Shaping an antibody around a YgiT-type zinc finger

A methionine sits just after a cysteine in one loop of our target, offering a long, greasy side chain to an approaching binder. The target is a YgiT-type zinc finger protein from Selenomonas, possibly just one domain of it, and the binder is an antibody Fv. Every structure and binding outcome here is a prediction, with no experimental measurement behind it.

Here is the target: MKRTLDNEITCMVCGGDAILKYGDYERNGIVHHDFPYWECSQCGEKHYDIDMLIELDEREKKVKATA

And here is the starting antibody: VH: DVQLQESGPGLVKPSQSLSLTCTVTGYPITPVNLLNWIRQFPGNKLEWMGYISSSGSTNYNPSLKSRISITRDTSKNQFFLQLNSVTTEDTATYYCAIIFYSYSYWGQGTLVTVSA VL: DIVLTQSPTIMSVSPGEKVTLTCSASSSVNTRLLYWYQQKPGSSPKVWIYSTSNLASGVPARFSGSGSGTSYSLTISSMEAEDAASYFCLQNDKGRFTFGGGTKLELK

H: and L: mark the antibody's heavy and light chains, each numbered sequentially rather than by an antibody scheme. Residues without a prefix belong to the target. Our methionine is M12, and the site also takes in a strand carrying E45 and H47 and a helix carrying I50, L53 and I54. Each trial is compared with the best design so far, which we call the template.

We begin in CDR-H3 with H:Y101I. The tyrosine lies against I9, T10 and M12 and hydrogen-bonds to the T10 backbone. Per the model, the swap probably leaves affinity about where it was. Isoleucine gives up T10 but still reaches I9 and M12, which suggests that nonpolar contact is enough here. The template stays.

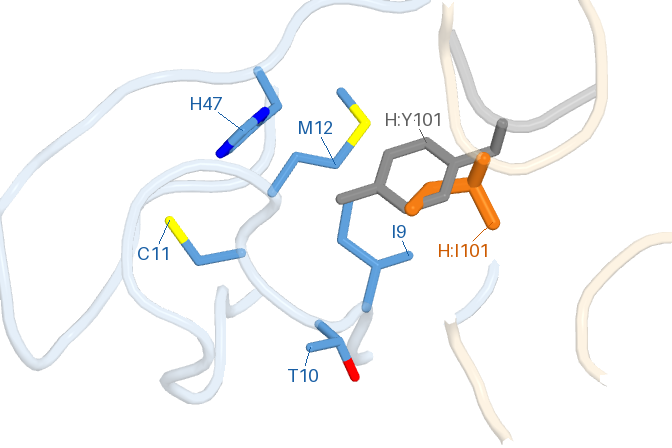
H:Y101I near target I9, T10 and M12, with the old side chain gray, the new one orange and the target's residues blue. The close-ups each come from a single predicted structure, whose polar contacts are dashed; some don't hold up in repeat predictions, and the text doesn't count them.

The next trial, H:Y101F, keeps that ring and removes only the hydroxyl. With this swap, predicted binding holds steady. Phenylalanine also covers I9 and M12 without the bond to T10, so that bond seems to add little. We keep the tyrosine.

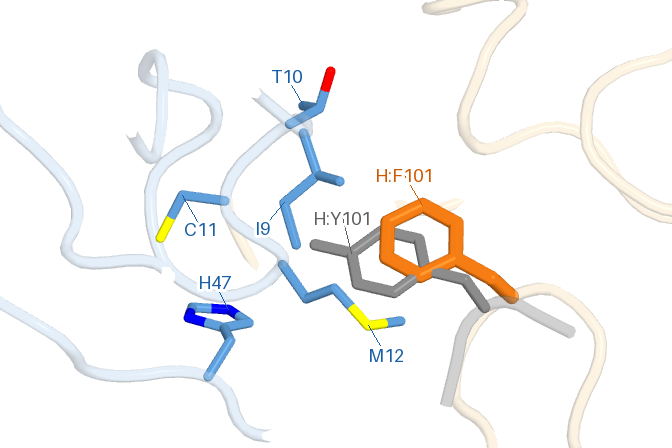
H:Y101F beside target I9, T10, M12 and H47.

Now take H:Y51P + H:Y101H + L:G95L. H:Y51, in CDR-H2, only grazes M12 and V13, H:Y101 sits as before, and L:G95, in CDR-L3, makes a backbone-to-backbone hydrogen bond with M12. This variant's computed affinity decreases. The proline has no lasting contact, the histidine keeps I9 and bonds to D6 but leaves M12, and the leucine trades the backbone bond for contact with V13. Less grip on M12 may be the cause, but we cannot single out a swap, and none is kept.

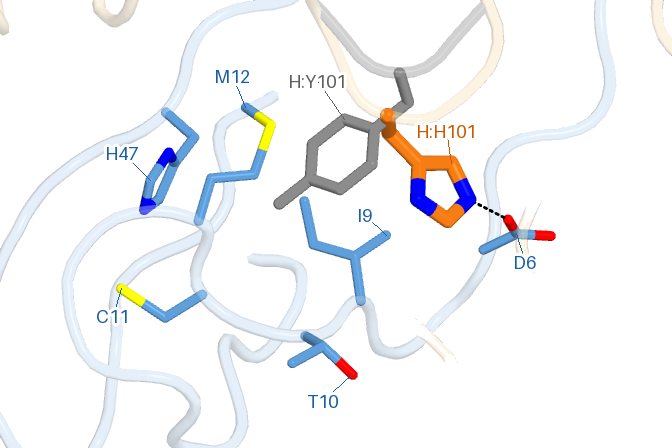
H:Y101H with target D6, I9, T10 and M12.

H:S57K changes a CDR-H2 serine that has no regular contact with the target. Were the binder to take it on, the expected result would be an improvement in binding. The lysine reaches the C43 backbone with a hydrogen bond and forms a salt bridge with E45. A positive charge is a plausible partner for that glutamate, though this does not show the pairing is required. The variant becomes the template.

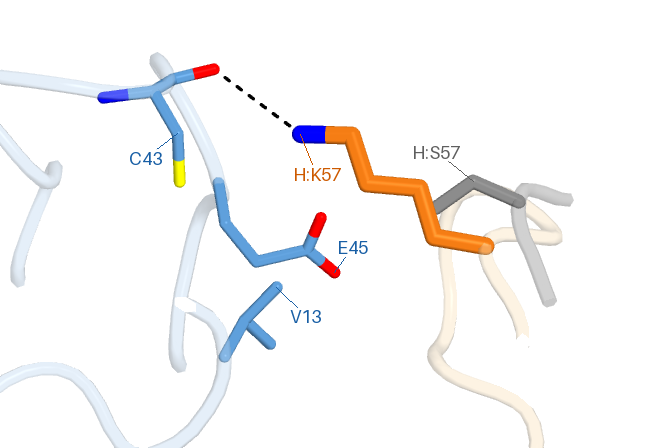
H:S57K near target V13, C43 and E45.

In CDR-H1, H:Y27N replaces a ring that rests along I50, L53, I54 and D57 and bonds to the L53 backbone. Per the model, affinity probably changes little. Asparagine leaves the helix and hydrogen-bonds to the target's R27. For all its contacts, the tyrosine apparently brings little net benefit. The template is unchanged.

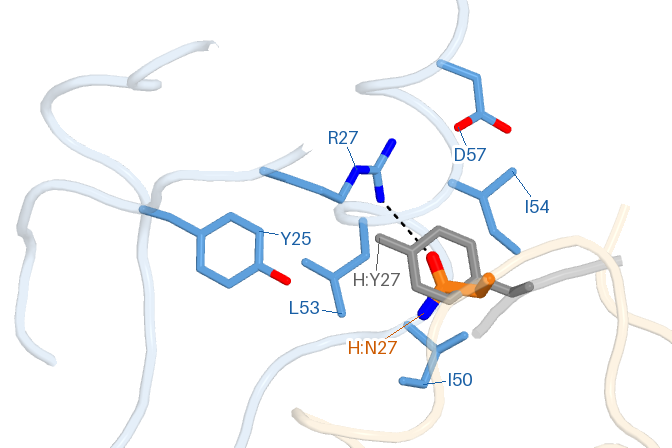
H:Y27N with target R27, I50, L53, I54 and D57.

L:L33A shortens a CDR-L1 leucine that leans on T10 and M12. With this swap, modelled binding weakens. Alanine makes no sustained contact, and L:N92 also stops lying against the methionine. The leucine's bulk likely helps enclose M12, and we retain it.

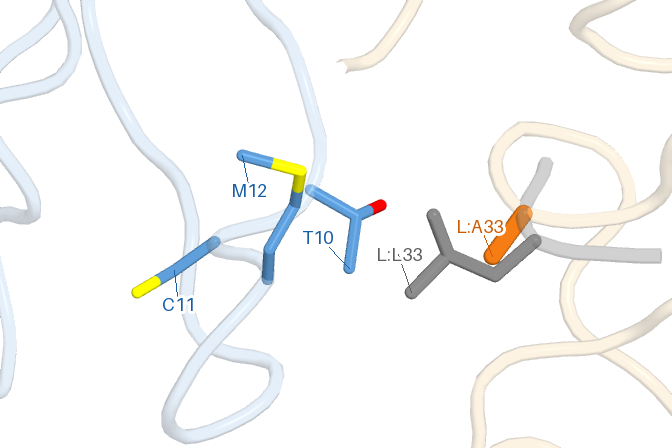
L:L33A next to target T10, C11 and M12.

H:Y27I returns us to the tyrosine lying along the helix. This variant's predicted affinity increases. Isoleucine touches I50 and L53, while elsewhere H:N33 settles against E45 and H47 and H:S54 bonds to the K46 backbone. A compact nonpolar side chain may suit the helix while letting the neighboring loops sit closer to the strand. We carry it forward.

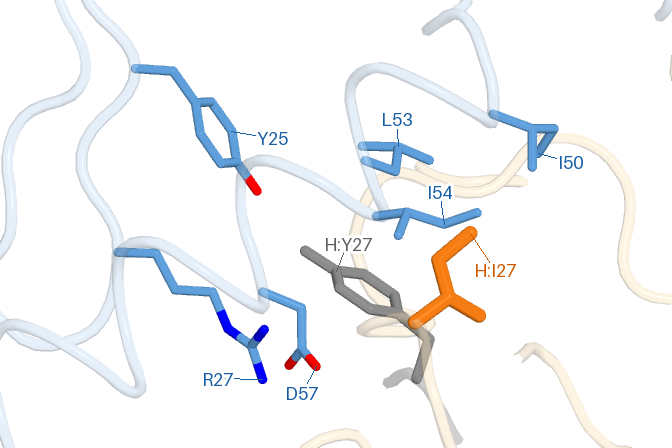
H:Y27I beside target I50, L53, I54 and D57.

Now we try L:G95L alone. In this template, the glycine merely brushes M12 and V13. Were the binder to adopt the leucine, the computed result would be a loss of binding. It meets C14, and neighboring L:K94 loses its own contact there. Perhaps the loop needs glycine's small size or backbone freedom, which would also fit the earlier combination. Glycine stays.

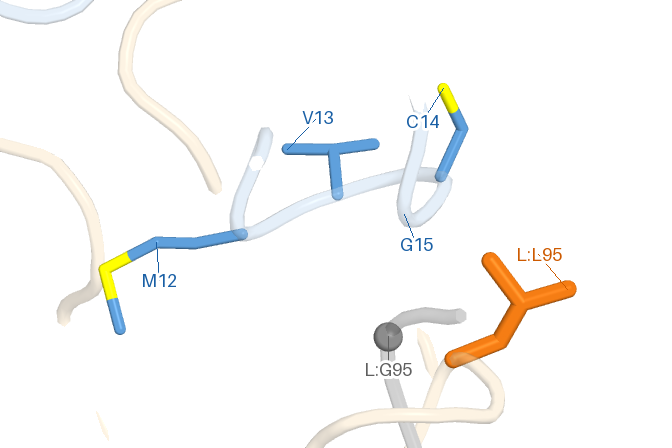
L:G95L near target M12, V13, C14 and G15.

We revisit H:Y101F on the current template, where the tyrosine touches I9 and M12 and still bonds to the T10 backbone. Per the model, affinity is probably about the same. The ring keeps both nonpolar partners, so again the hydroxyl looks optional. The swap is not adopted.

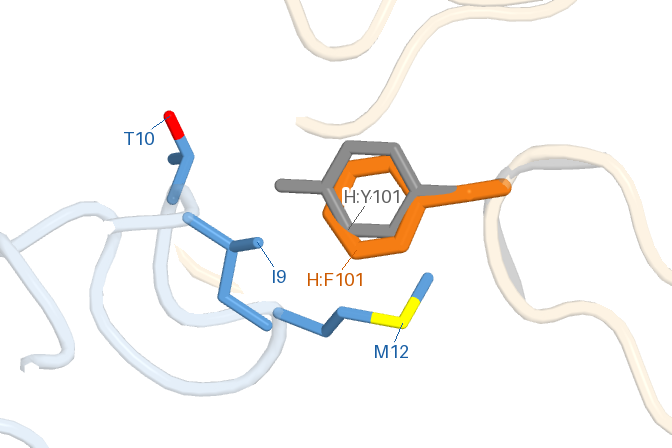
H:Y101F alongside target I9, T10 and M12.

Next comes H:P28Y + H:K57R + L:Y35D. The CDR-H1 proline rests on R27, the lysine by now only skims V13, and the CDR-L1 tyrosine has just a glancing contact with M12. With these swaps, predicted binding improves. H:Y28 spans R27 and D57, H:R57 lies against C43, bonds to its backbone and pairs with E45, and L:D35 holds no persistent contact. The wider reach may help, but the credit belongs to the set, and all three enter the template.

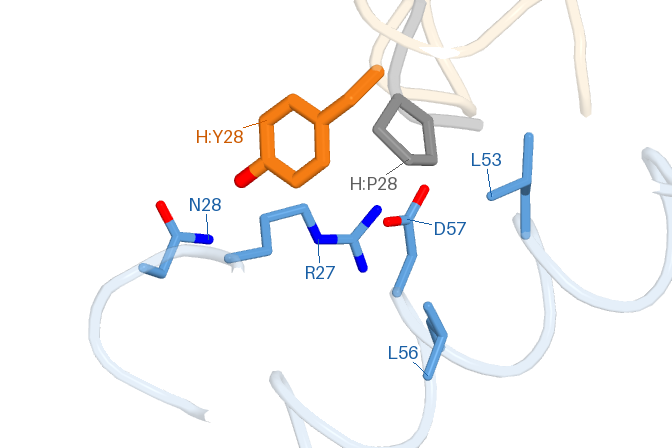
H:P28Y with target R27, L53 and D57.

Consider H:F100M + H:Y103T + L:G95L. In CDR-H3, H:F100 nestles among I9, M12, W38 and H47, while H:Y103 lies across D49, I50 and D51 and hydrogen-bonds to both aspartates. L:G95 still only brushes M12 and V13. This variant's modelled affinity decreases sharply. The methionine shifts to D49 and I50, the threonine scarcely reaches I50, and the leucine meets C14. Losing both rings is a likely cost, but L:G95L was unfavorable alone, so we cannot divide the blame. The template stands.

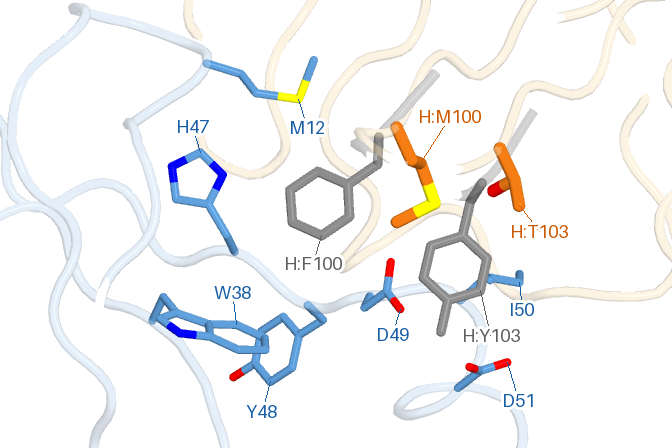
H:F100M and H:Y103T near target M12, W38, H47, D49, I50 and D51.

In H:S53P + H:F100L + L:F97N, we replace a CDR-H2 serine bonded to E45, that same nestled phenylalanine, and a CDR-L3 ring touching M12. Were the binder to take on all three, the predicted result would be a large loss of binding. Proline cannot donate the hydrogen bond, leucine moves over to I50 and L53, and asparagine loses touch with the target. Both sets that remove H:F100 leave its hydrophobic niche, hinting that the ring matters, though neither isolates it. Nothing is carried forward.

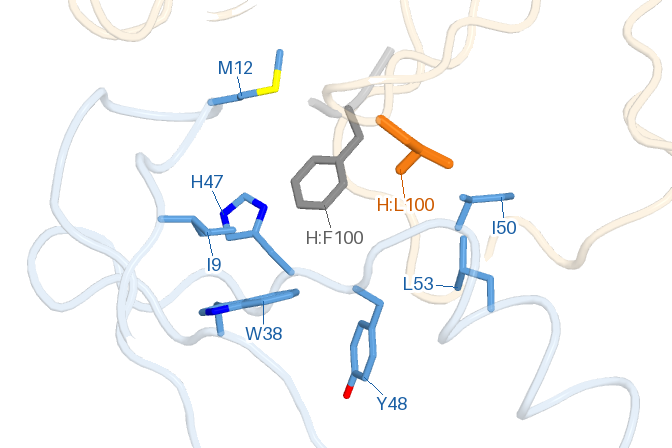
H:F100L with target I9, M12, W38, H47, I50 and L53.

H:I27Y restores the original tyrosine where isoleucine now touches I54. Per the model, this probably lowers affinity. The ring covers more of the helix, reaching I50, L53 and I54, yet H:N33 loses its hydrogen bonds to E45 and the K46 backbone. Extra bulk here seems to cost contacts elsewhere, so isoleucine remains.

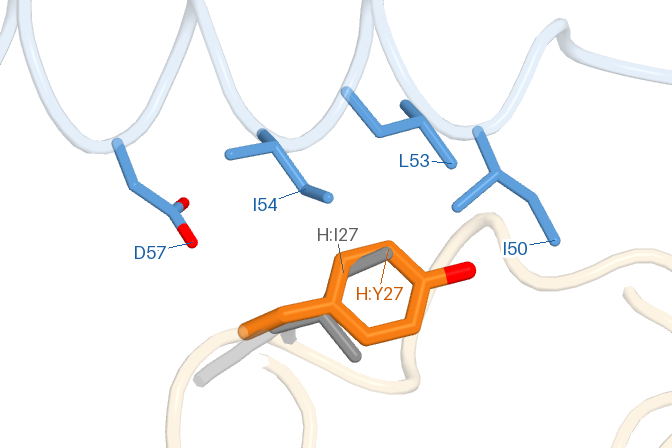
H:I27Y against target I50, L53 and I54.

Now we have H:L34F + H:S55A + H:Y103H. The CDR-H1 leucine touches M12, the CDR-H2 serine bonds to E45 through both backbone and side chain, and the tyrosine lies over D49, I50 and D51. With these swaps, expected binding weakens. Phenylalanine extends to V13 and H47, and histidine keeps I50, D51 and a bond to D49. But alanine hardly meets E45, and H:N33 and H:S54 lose bonds to it too. That frayed network may be responsible, although no swap is isolated. We set the variant aside.

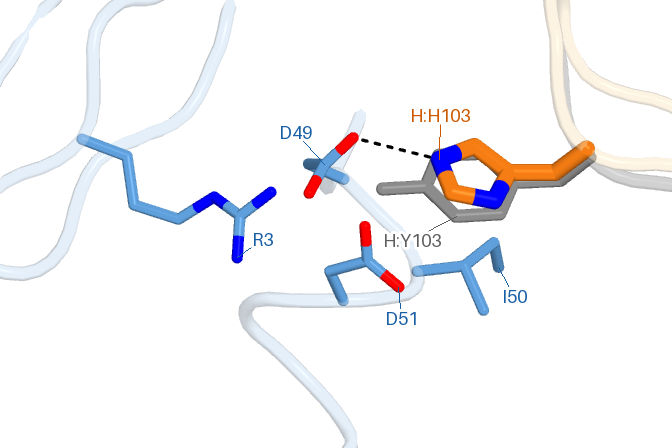
H:Y103H beside target D49, I50 and D51.

H:Y103F removes just the hydroxyl from the tyrosine that bonds to D49 and D51. This variant's predicted affinity is maintained. The ring still covers D49, I50 and D51 without those hydrogen bonds, so its shape probably does most of the work. The template keeps tyrosine.

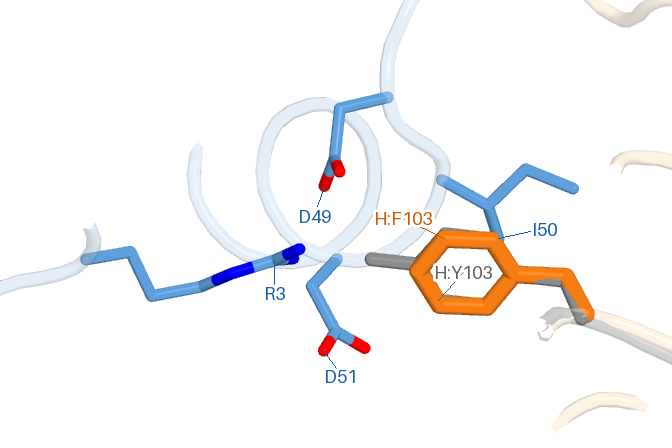
H:Y103F over target D49, I50 and D51.

L:F97L changes the CDR-L3 ring that touches M12. Were the binder to take it on, the computed result would be no real change in binding. Leucine falls out of contact, L:L33 also loses M12, and H:Y51 picks up V13. The contacts do not clearly explain this tolerance, and the template stays.

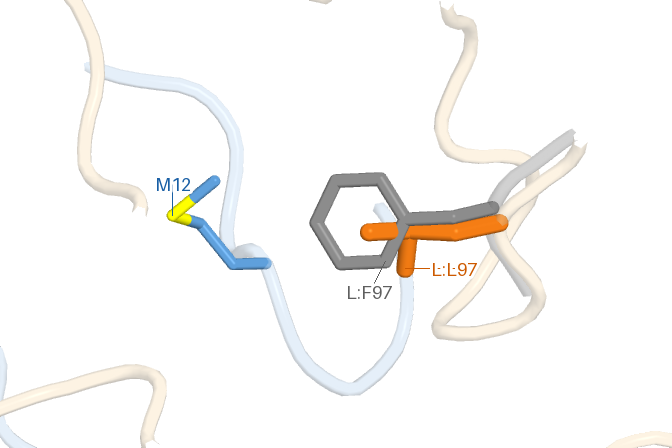
L:F97L near target M12.

H:I27V trims a carbon from the isoleucine resting on I54. Per the model, this probably does not alter affinity. Valine keeps that contact, consistent with a small, branched, nonpolar residue being sufficient. We stay with isoleucine.

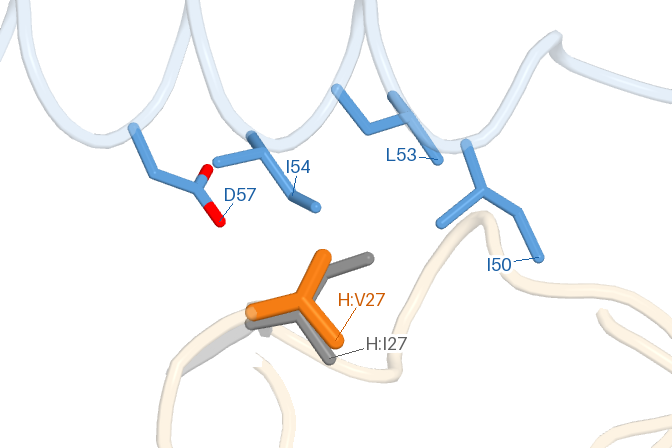
H:I27V with target I50, L53 and I54.

H:R57G removes the side chain that engages C43 and pairs with E45. With this swap, predicted binding holds steady. Glycine has neither contact, so the salt bridge appears dispensable in this template, which cautions us against crediting the earlier gains to charge alone. Arginine is retained.

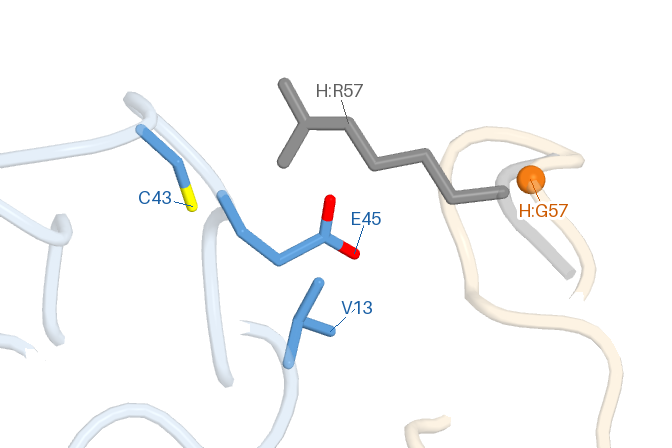
H:R57G near target V13, C43 and E45.

The best design overall is therefore the template from the tenth trial, carrying H:Y27I + H:P28Y + H:S57R + L:Y35D. Its modelled interface is a confident one, and it is predicted to bind far better than the starting antibody.

Here is its sequence: VH: DVQLQESGPGLVKPSQSLSLTCTVTGIYITPVNLLNWIRQFPGNKLEWMGYISSSGRTNYNPSLKSRISITRDTSKNQFFLQLNSVTTEDTATYYCAIIFYSYSYWGQGTLVTVSA VL: DIVLTQSPTIMSVSPGEKVTLTCSASSSVNTRLLDWYQQKPGSSPKVWIYSTSNLASGVPARFSGSGSGTSYSLTISSMEAEDAASYFCLQNDKGRFTFGGGTKLELK

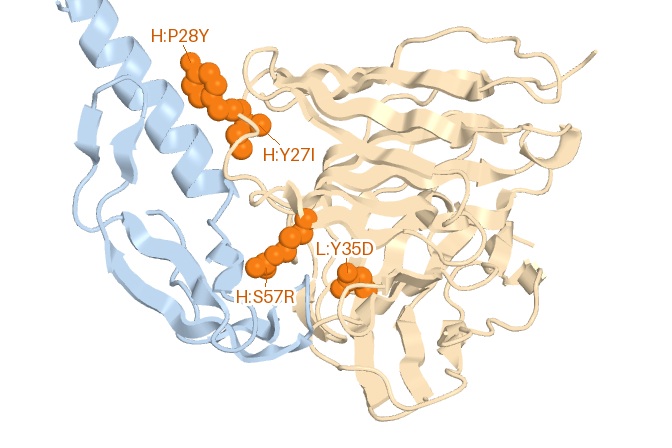
The whole final complex, with the target pale blue, the binder pale orange and side chains that differ from the start as orange spheres.

So what does this target want? The predictions favor a nonpolar enclosure around M12, with leucine at L:33 and a hydrophobic residue at H:101, whose hydroxyl is optional. They favor keeping phenylalanine at H:100, among I9, M12, W38 and H47, though that evidence comes only from combined swaps. At the helix, they favor isoleucine or valine at H:27 and a ring at H:103, where tyrosine and phenylalanine serve about equally.

Around E45, the favored design offers hydrogen bonds from H:N33, H:S53, H:S54 and H:S55, none of them tested alone. A positive charge at H:57 fits there but is not essential, and H:Y28 and L:D35 have support only as part of a set. The predictions argue against tyrosine at H:27, alanine at L:33, leucine in place of L:G95, and combinations that pull H:100 from its niche or thin the bonds to E45.